Engineer: The site has an exposed aspartate right beside a patch of leucines and isoleucines. It belongs to a putative transcriptional regulator from Sulfolobaceae, possibly a single domain of it, and the binder is a 94-residue minibinder.

The target is: MLYKLDEVIENKGWDTRKKILELLQSKEMTAYEISKILELNYSTVKYHLELLERVGLVTVKKDKRNRYLYKANNNIKILNLIDK

The starting design is: SLLRPKMADFADVVRDVGREQGVSEDKIQILVDFIRNNLDRPDLVFNAIAMFVRKQFGPNAPLSDFVDAMSDIMKNGGAADMRKALLQYIKDSQ

In silico complex, binder last:
Amino acid sequence: MLYKLDEVIENKGWDTRKKILELLQSKEMTAYEISKILELNYSTVKYHLELLERVGLVTVKKDKRNRYLYKANNNIKILNLIDK
Amino acid sequence: SLLRPKMADFADVVRDVGREQGVSEDKIQILVDFIRNNLDRPDLVFNAIAMFVRKQFGPNAPLSDFVDAMSDIMKNGGAADMRKALLQYIKDSQ
């Protein structure tokens, strides 16, 4: 499992994780909503969200309906400086 | 021994060293803002700064050299030590 920022950025799936981050910059979303927009399996989206959460690029909260809402970290502009 | 003040000091160190090393003001502001928004996450911050140094200055030193040095400094050091470690990592990366 990837736990470090460099591993999340430099390994397979980064293009997908970037698309997830782009969606989350505009709106908090559930994993299901992300999976429908990107046309990916729910389990695939959950895997990427787990990696992004572990390194701190996304956060998650539980709303009043017991659904998990994901949100991009406020200052992810750092990715413009360290992404290839 | 307080984490957040030391991490705020690190933001100032990154600003000062960045200017000395010719990093553009736009890049410096992004780095400083990132540090200041992540004062409770030193491992994330040090990894990101090491990755920036690698991209900006060269790939010739492992990221762990910087991350491990900063982890030790957070326990037993201050801003002067942080500055020395960052400058050394920049030098070693070239």

How do they meet?

Analyst: Every structure and binding effect here is computed rather than measured. That aspartate is the target's D6. Binder helix 3 lies against it and the target's L5 and I82, while helix 2 covers the target's I78 and L81.

Engineer: What does S64D do, on binder helix 4?

Analyst: It is expected to help. The serine has no lasting contact, whereas the aspartate forms a salt bridge with the target's K4. That pairing probably explains the gain, though contacts also shift elsewhere. This mutant becomes the best design so far.

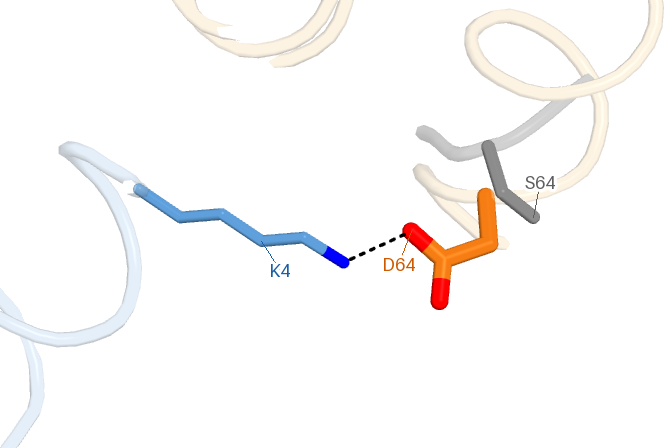
S64D beside the target's K4, with the old side chain gray, the new one orange and the target residue blue. The close-ups each come from a single predicted structure, whose polar contacts are dashed; the description keeps to bonds found in a majority of the models.

Engineer: And adding N47Q/K55Y/L63R?

Analyst: Computed binding goes down sharply. Q47 touches the target's L5 but loses the asparagine's hydrogen bonds to L5 and D6. K55 rests on the target's I82, while Y55 only grazes L81. R63 gains salt bridges to the target's D6 and E10, but the binder's R54 loses its own to E10. No single substitution can be blamed, and the set is dropped.

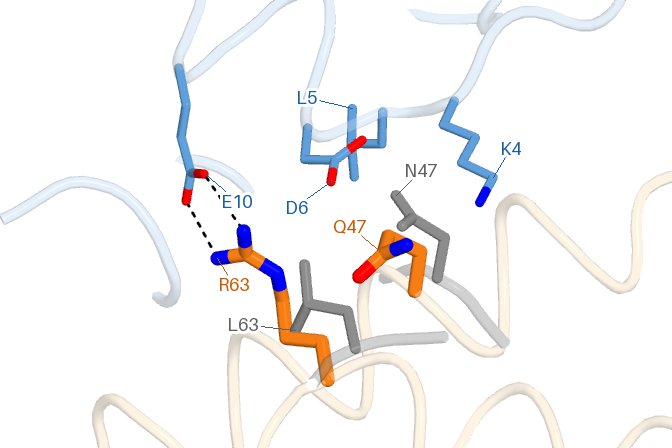
N47Q and L63R with the target's K4, L5, D6 and E10.

Engineer: How about R41K/N47Q/M51L?

Analyst: The predicted effect is positive. In the loop before helix 3, K41 gives up the arginine's hydrogen bond to the backbone of the target's R54. Q47 lies against the target's L5 and hydrogen-bonds to the backbone of Y3 and L5, where asparagine bonds to L5 and D6. L51 keeps the methionine's contacts with the target's L5, D6 and I82, losing I9. The longer amide may suit that backbone, but the credit belongs to the set, which is carried forward.

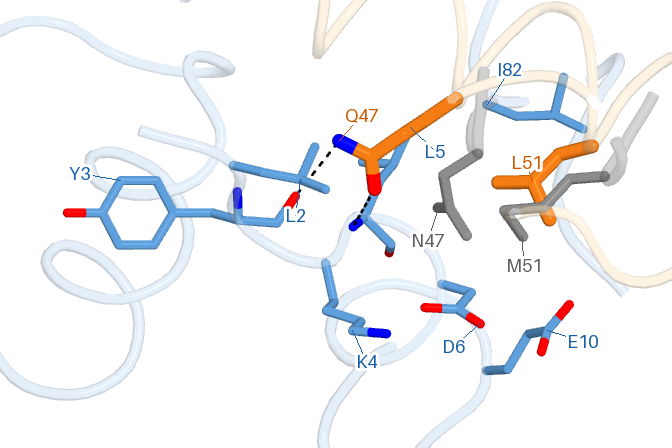
M51L and N47Q with the target's L2, Y3, K4, L5, D6, E10 and I82.

Engineer: What happens with K27M/N38T/L44Q on top of that?

Analyst: That is expected to reduce affinity greatly. M27 meets the target's L81 as the lysine does, and T38 moves a loop hydrogen bond from the target's N74 to N75. Q44 leaves the target's L5 and only brushes V55, and the binder's Q47 and L63 lose packing too. Putting a polar amide where leucine meets leucine is a plausible cause, though it is not isolated.

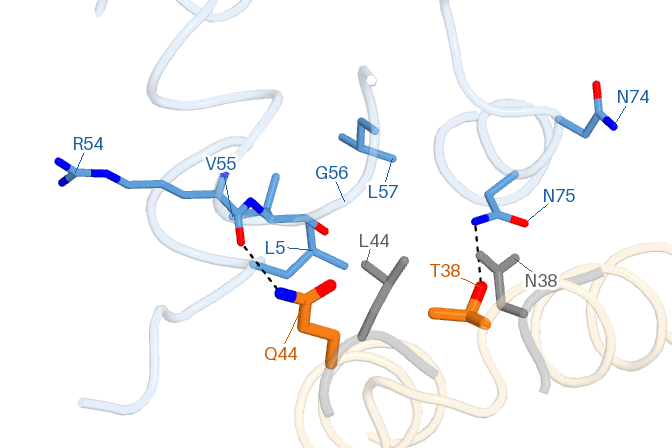
L44Q and N38T with the target's L5, R54, V55, G56, L57, N74 and N75.

Engineer: And L31V/A48I/L51E?

Analyst: Computed binding goes down. I48 reaches the target's L5 and I78 better than alanine, but the shorter V31 nearly loses the target's L81. E51 keeps the target's I82, gives up L5 and sits near the acidic D6 and E10. Repulsion and lost packing may outweigh what the isoleucine adds.

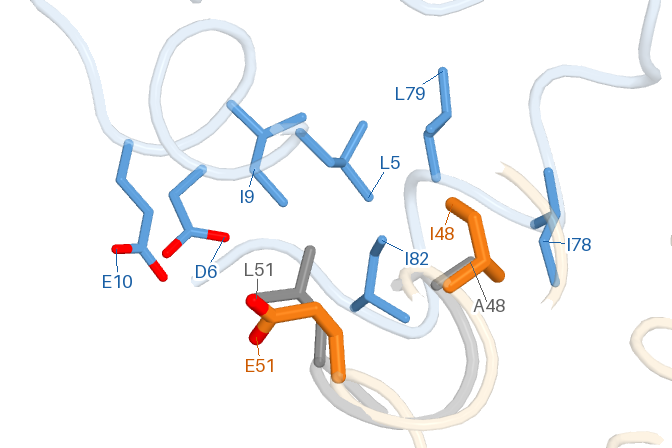
L51E and A48I with the target's L5, D6, I9, E10, I78, L79 and I82.

Engineer: What about K27I/L31Y/L51F?

Analyst: The predicted effect is strongly negative. I27 stays on the target's L81, and Y31 touches both I78 and L81. F51 picks up the target's I9 and E10 but leaves L5. Meanwhile the binder's L44 and F52 come away from the target's L5 and L81, respectively, suggesting that the rings disturb the fit of their neighbours.

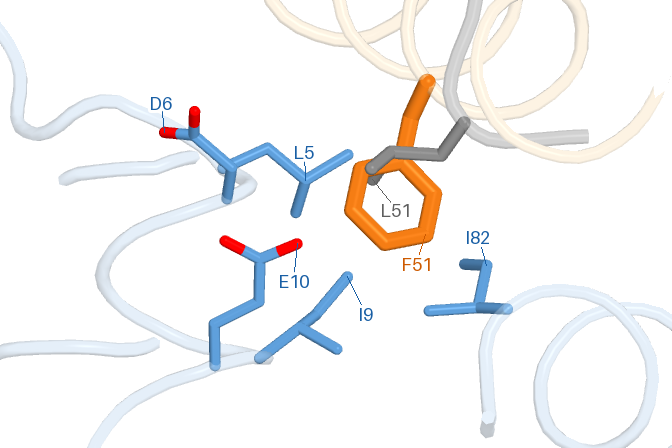
L51F with the target's L5, D6, I9, E10 and I82.

Engineer: How does K27W/F34L/L63N fare?

Analyst: It is expected to hurt badly. In the best design so far, K27 meets the target's L81, F34 its N74 and I78, and L63 its D6. The mutant cannot be placed reliably on the target, so there are no new contacts to interpret.

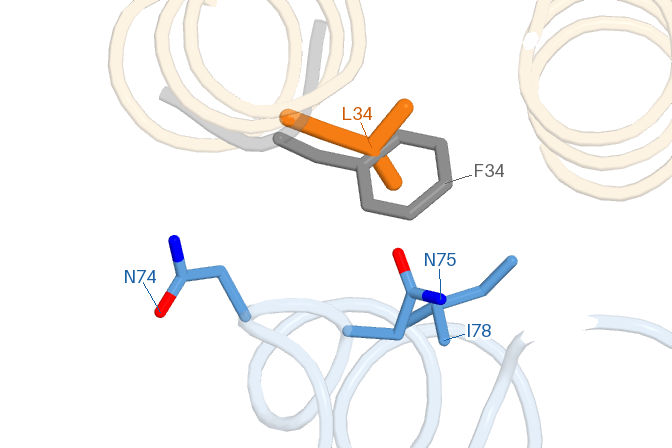
F34L with the target's N74, N75 and I78.

Engineer: And L63K alone?

Analyst: Computed binding drops steeply. The lysine keeps the leucine's contact with the target's D6 and adds a salt bridge to it, so the contacts don't explain the loss. Perhaps taking a charged group partly out of water costs more than the pairing returns, which would also fit the mutant containing L63R.

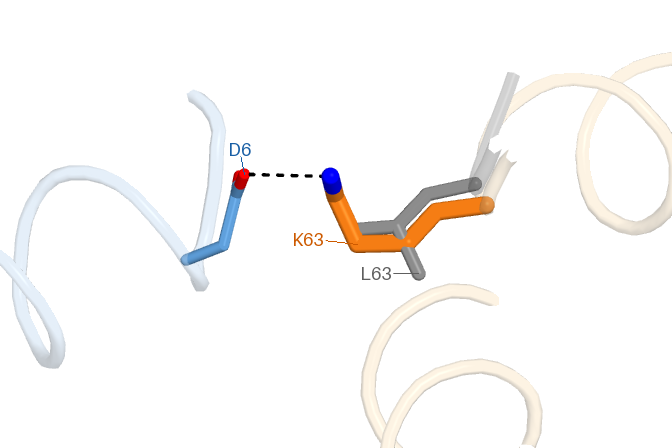
L63K with the target's D6.

Engineer: What does N37S/M70L/N76D do?

Analyst: Predicted binding is essentially unchanged. At the end of helix 2, S37 trades a hydrogen bond to the backbone of the target's N73 for one to N75, possibly an even exchange. Binder positions 70 and 76, on helix 4, have no stable target contact before or after. These substitutions are not kept.

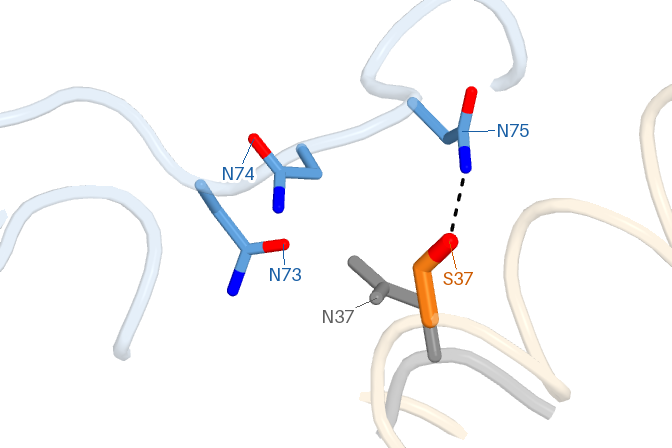
N37S with the target's N73, N74 and N75.

Engineer: And D12K, on helix 1?

Analyst: The predicted effect is negative. Neither side chain holds a contact with the target, and the binder's N37 even gains one with the target's N75. The interface offers no clear reason.

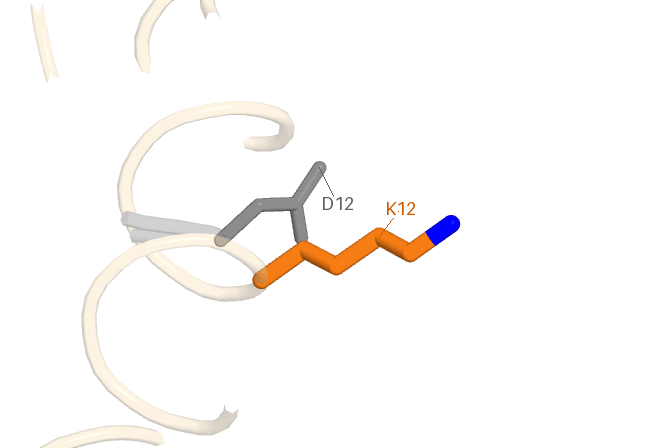
D12K, with no target residue near enough to draw.

Engineer: What about I30W/N37Y/N38S?

Analyst: Affinity is expected to fall a long way. I30 sits against the target's K77, I78 and L81, and the tryptophan loses I78. Y37 leans on the target's N73 and N74 but lacks the asparagine's backbone hydrogen bond, while S38 preserves the bond to N74. Either bulky ring could be responsible.

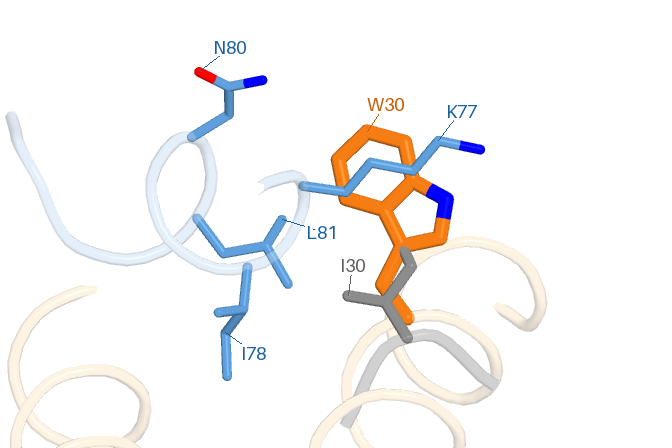
I30W with the target's K77, I78, N80 and L81.

Engineer: And Q47S/R54K/L63Y?

Analyst: This mutant is expected to hurt a great deal. S47 hardly reaches the target's L5 and loses the glutamine's hydrogen bonds to the Y3 and L5 backbone. The binder's K54 gains a salt bridge to the target's E10, and Y63 stays on D6. Serine looks too short for that backbone, though replacing L63 may also contribute.

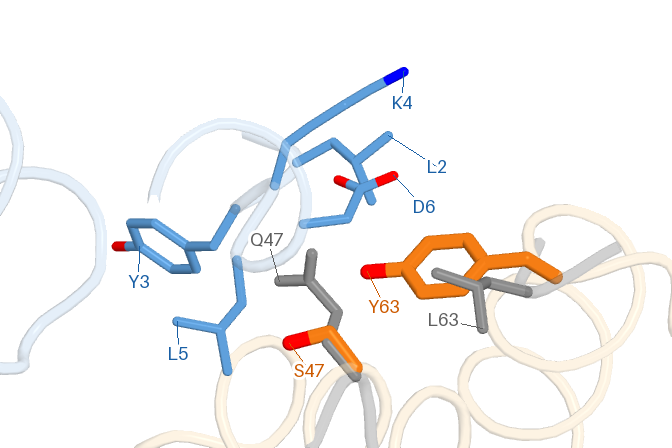
Q47S and L63Y with the target's L2, Y3, K4, L5 and D6.

Engineer: How does I30H/K41V/L44M compare?

Analyst: Computed binding goes down markedly. H30 loses the target's I78, as tryptophan does, which hints that isoleucine fits this hydrophobic spot better. V41 loses the lysine's faint contact with the target's G56 and N73, while M44 keeps L5. The binder's F52 also leaves the target's L81, so there may be several causes.

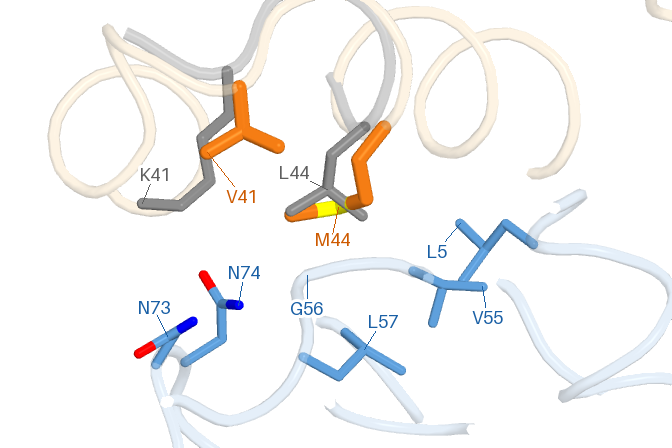
L44M and K41V with the target's L5, V55, G56, L57, N73 and N74.

Engineer: And K41D by itself?

Analyst: The predicted effect is large and negative. The lysine skims the target's G56 and N73, and the aspartate skims only G56, too small a change to explain it. A carboxylate might sit poorly near that loop's backbone carbonyls, but this is conjecture.

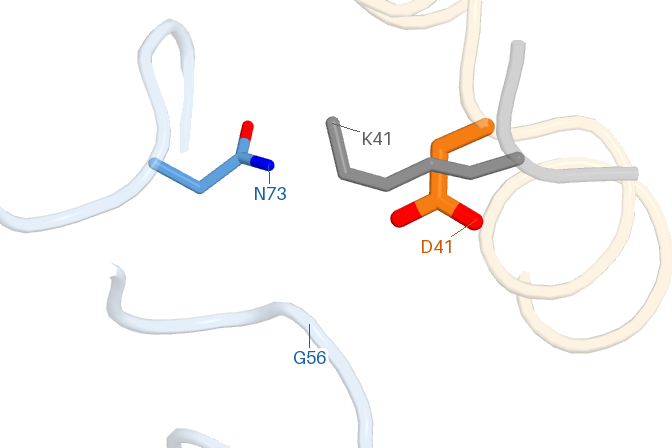
K41D with the target's G56 and N73.

Engineer: What about D65K, on helix 4?

Analyst: It is expected to reduce affinity. Neither residue has a persistent target contact. As with D12K, an acid becomes a base, so longer-range electrostatics or the binder's own stability may be involved.

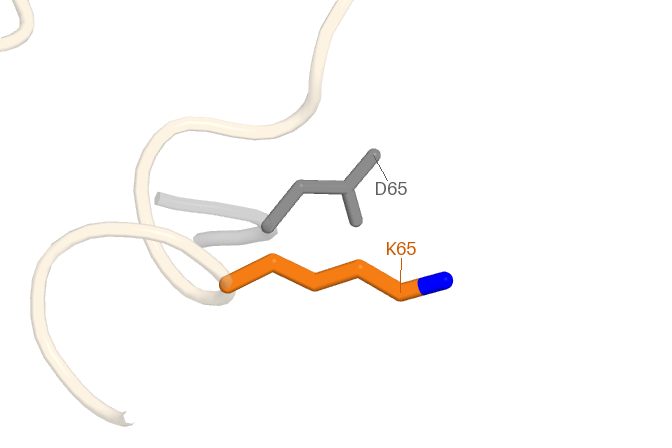
D65K, with no target residue close enough to show.

Engineer: And L31Y on its own?

Analyst: Computed binding goes down. Leucine rests against the target's L81, whereas tyrosine here only grazes I78 and L81. With valine also losing its hold, this helix 2 position seems to suit leucine's size and shape.

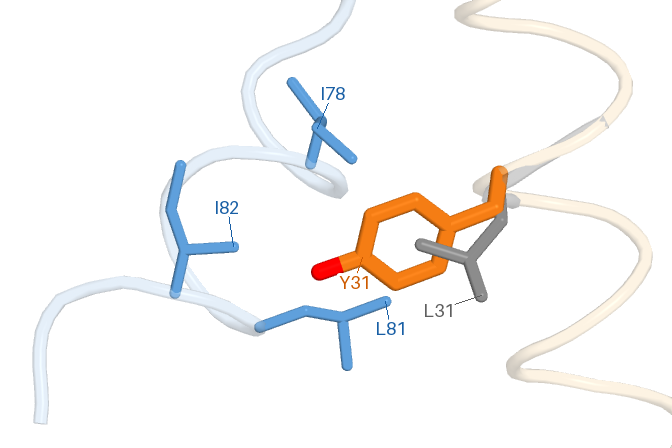
L31Y with the target's I78, L81 and I82.

Engineer: What does K41N/D72E/Q88E do?

Analyst: It is expected to enhance affinity. N41 lightly touches the target's V55 and G56, where the lysine brushes G56 and N73. Binder positions 72, on helix 4, and 88, on helix 5, form no lasting target contact either way, so contacts leave the gain unexplained. A neutral polar residue at 41 or a more negative binder overall might contribute. All three substitutions are kept.

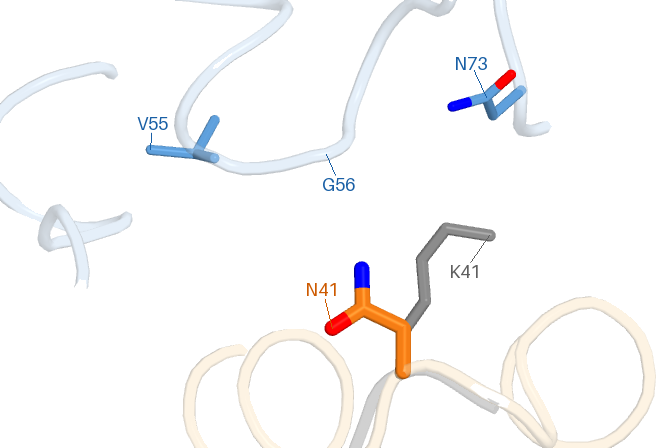
K41N with the target's V55, G56 and N73.

Engineer: Which design is best overall?

Analyst: The one carrying R41N/N47Q/M51L/S64D/D72E/Q88E. Its computed binding is far above that of the start, and its interface is predicted with confidence.

Its sequence is: SLLRPKMADFADVVRDVGREQGVSEDKIQILVDFIRNNLDNPDLVFQAIALFVRKQFGPNAPLDDFVDAMSEIMKNGGAADMRKALLEYIKDSQ

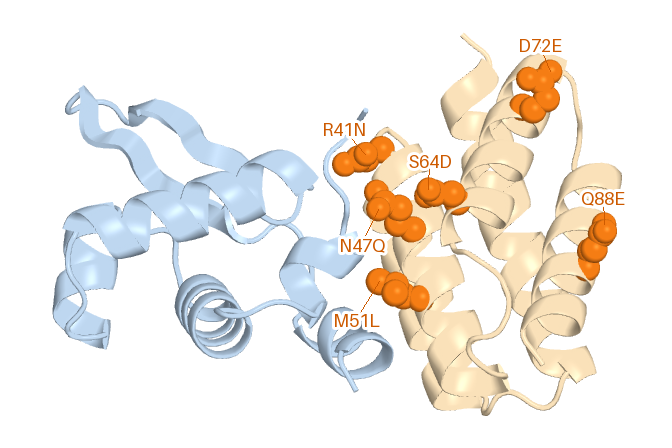
The whole final complex, with the target pale blue, the binder pale orange and side chains that differ from the start as orange spheres.

Engineer: So what does this target want from a binder?

Analyst: The predictions favor closely fitted hydrophobic side chains in the middle. The binder's I30, L31, F34 and F52 cover the target's I78 and L81, with K27 alongside. Its L44 and L51 cover the target's L5, and L51 also reaches I82. At binder position 63 they favor leucine, even though it faces the target's charged D6.

Around that core they favor well-placed polar groups: an acid at 64 for the target's K4, an amide at 47 that reaches the L5 backbone, and small hydrogen-bonding residues at 37 and 38 for the target's N73 to N75. In the final design, the binder's K55 pairs with the target's E10, and position 41 is neutral and polar.

Single substitutions argue against lysine at binder positions 12, 63 and 65, aspartate at 41 and tyrosine at 31. Combined substitutions argue, less certainly, against rings at 30, glutamine at 44, serine at 47, and an acid or a ring at 51. Above all, the predictions favor preserving the hydrophobic fit over trading part of it for another salt bridge.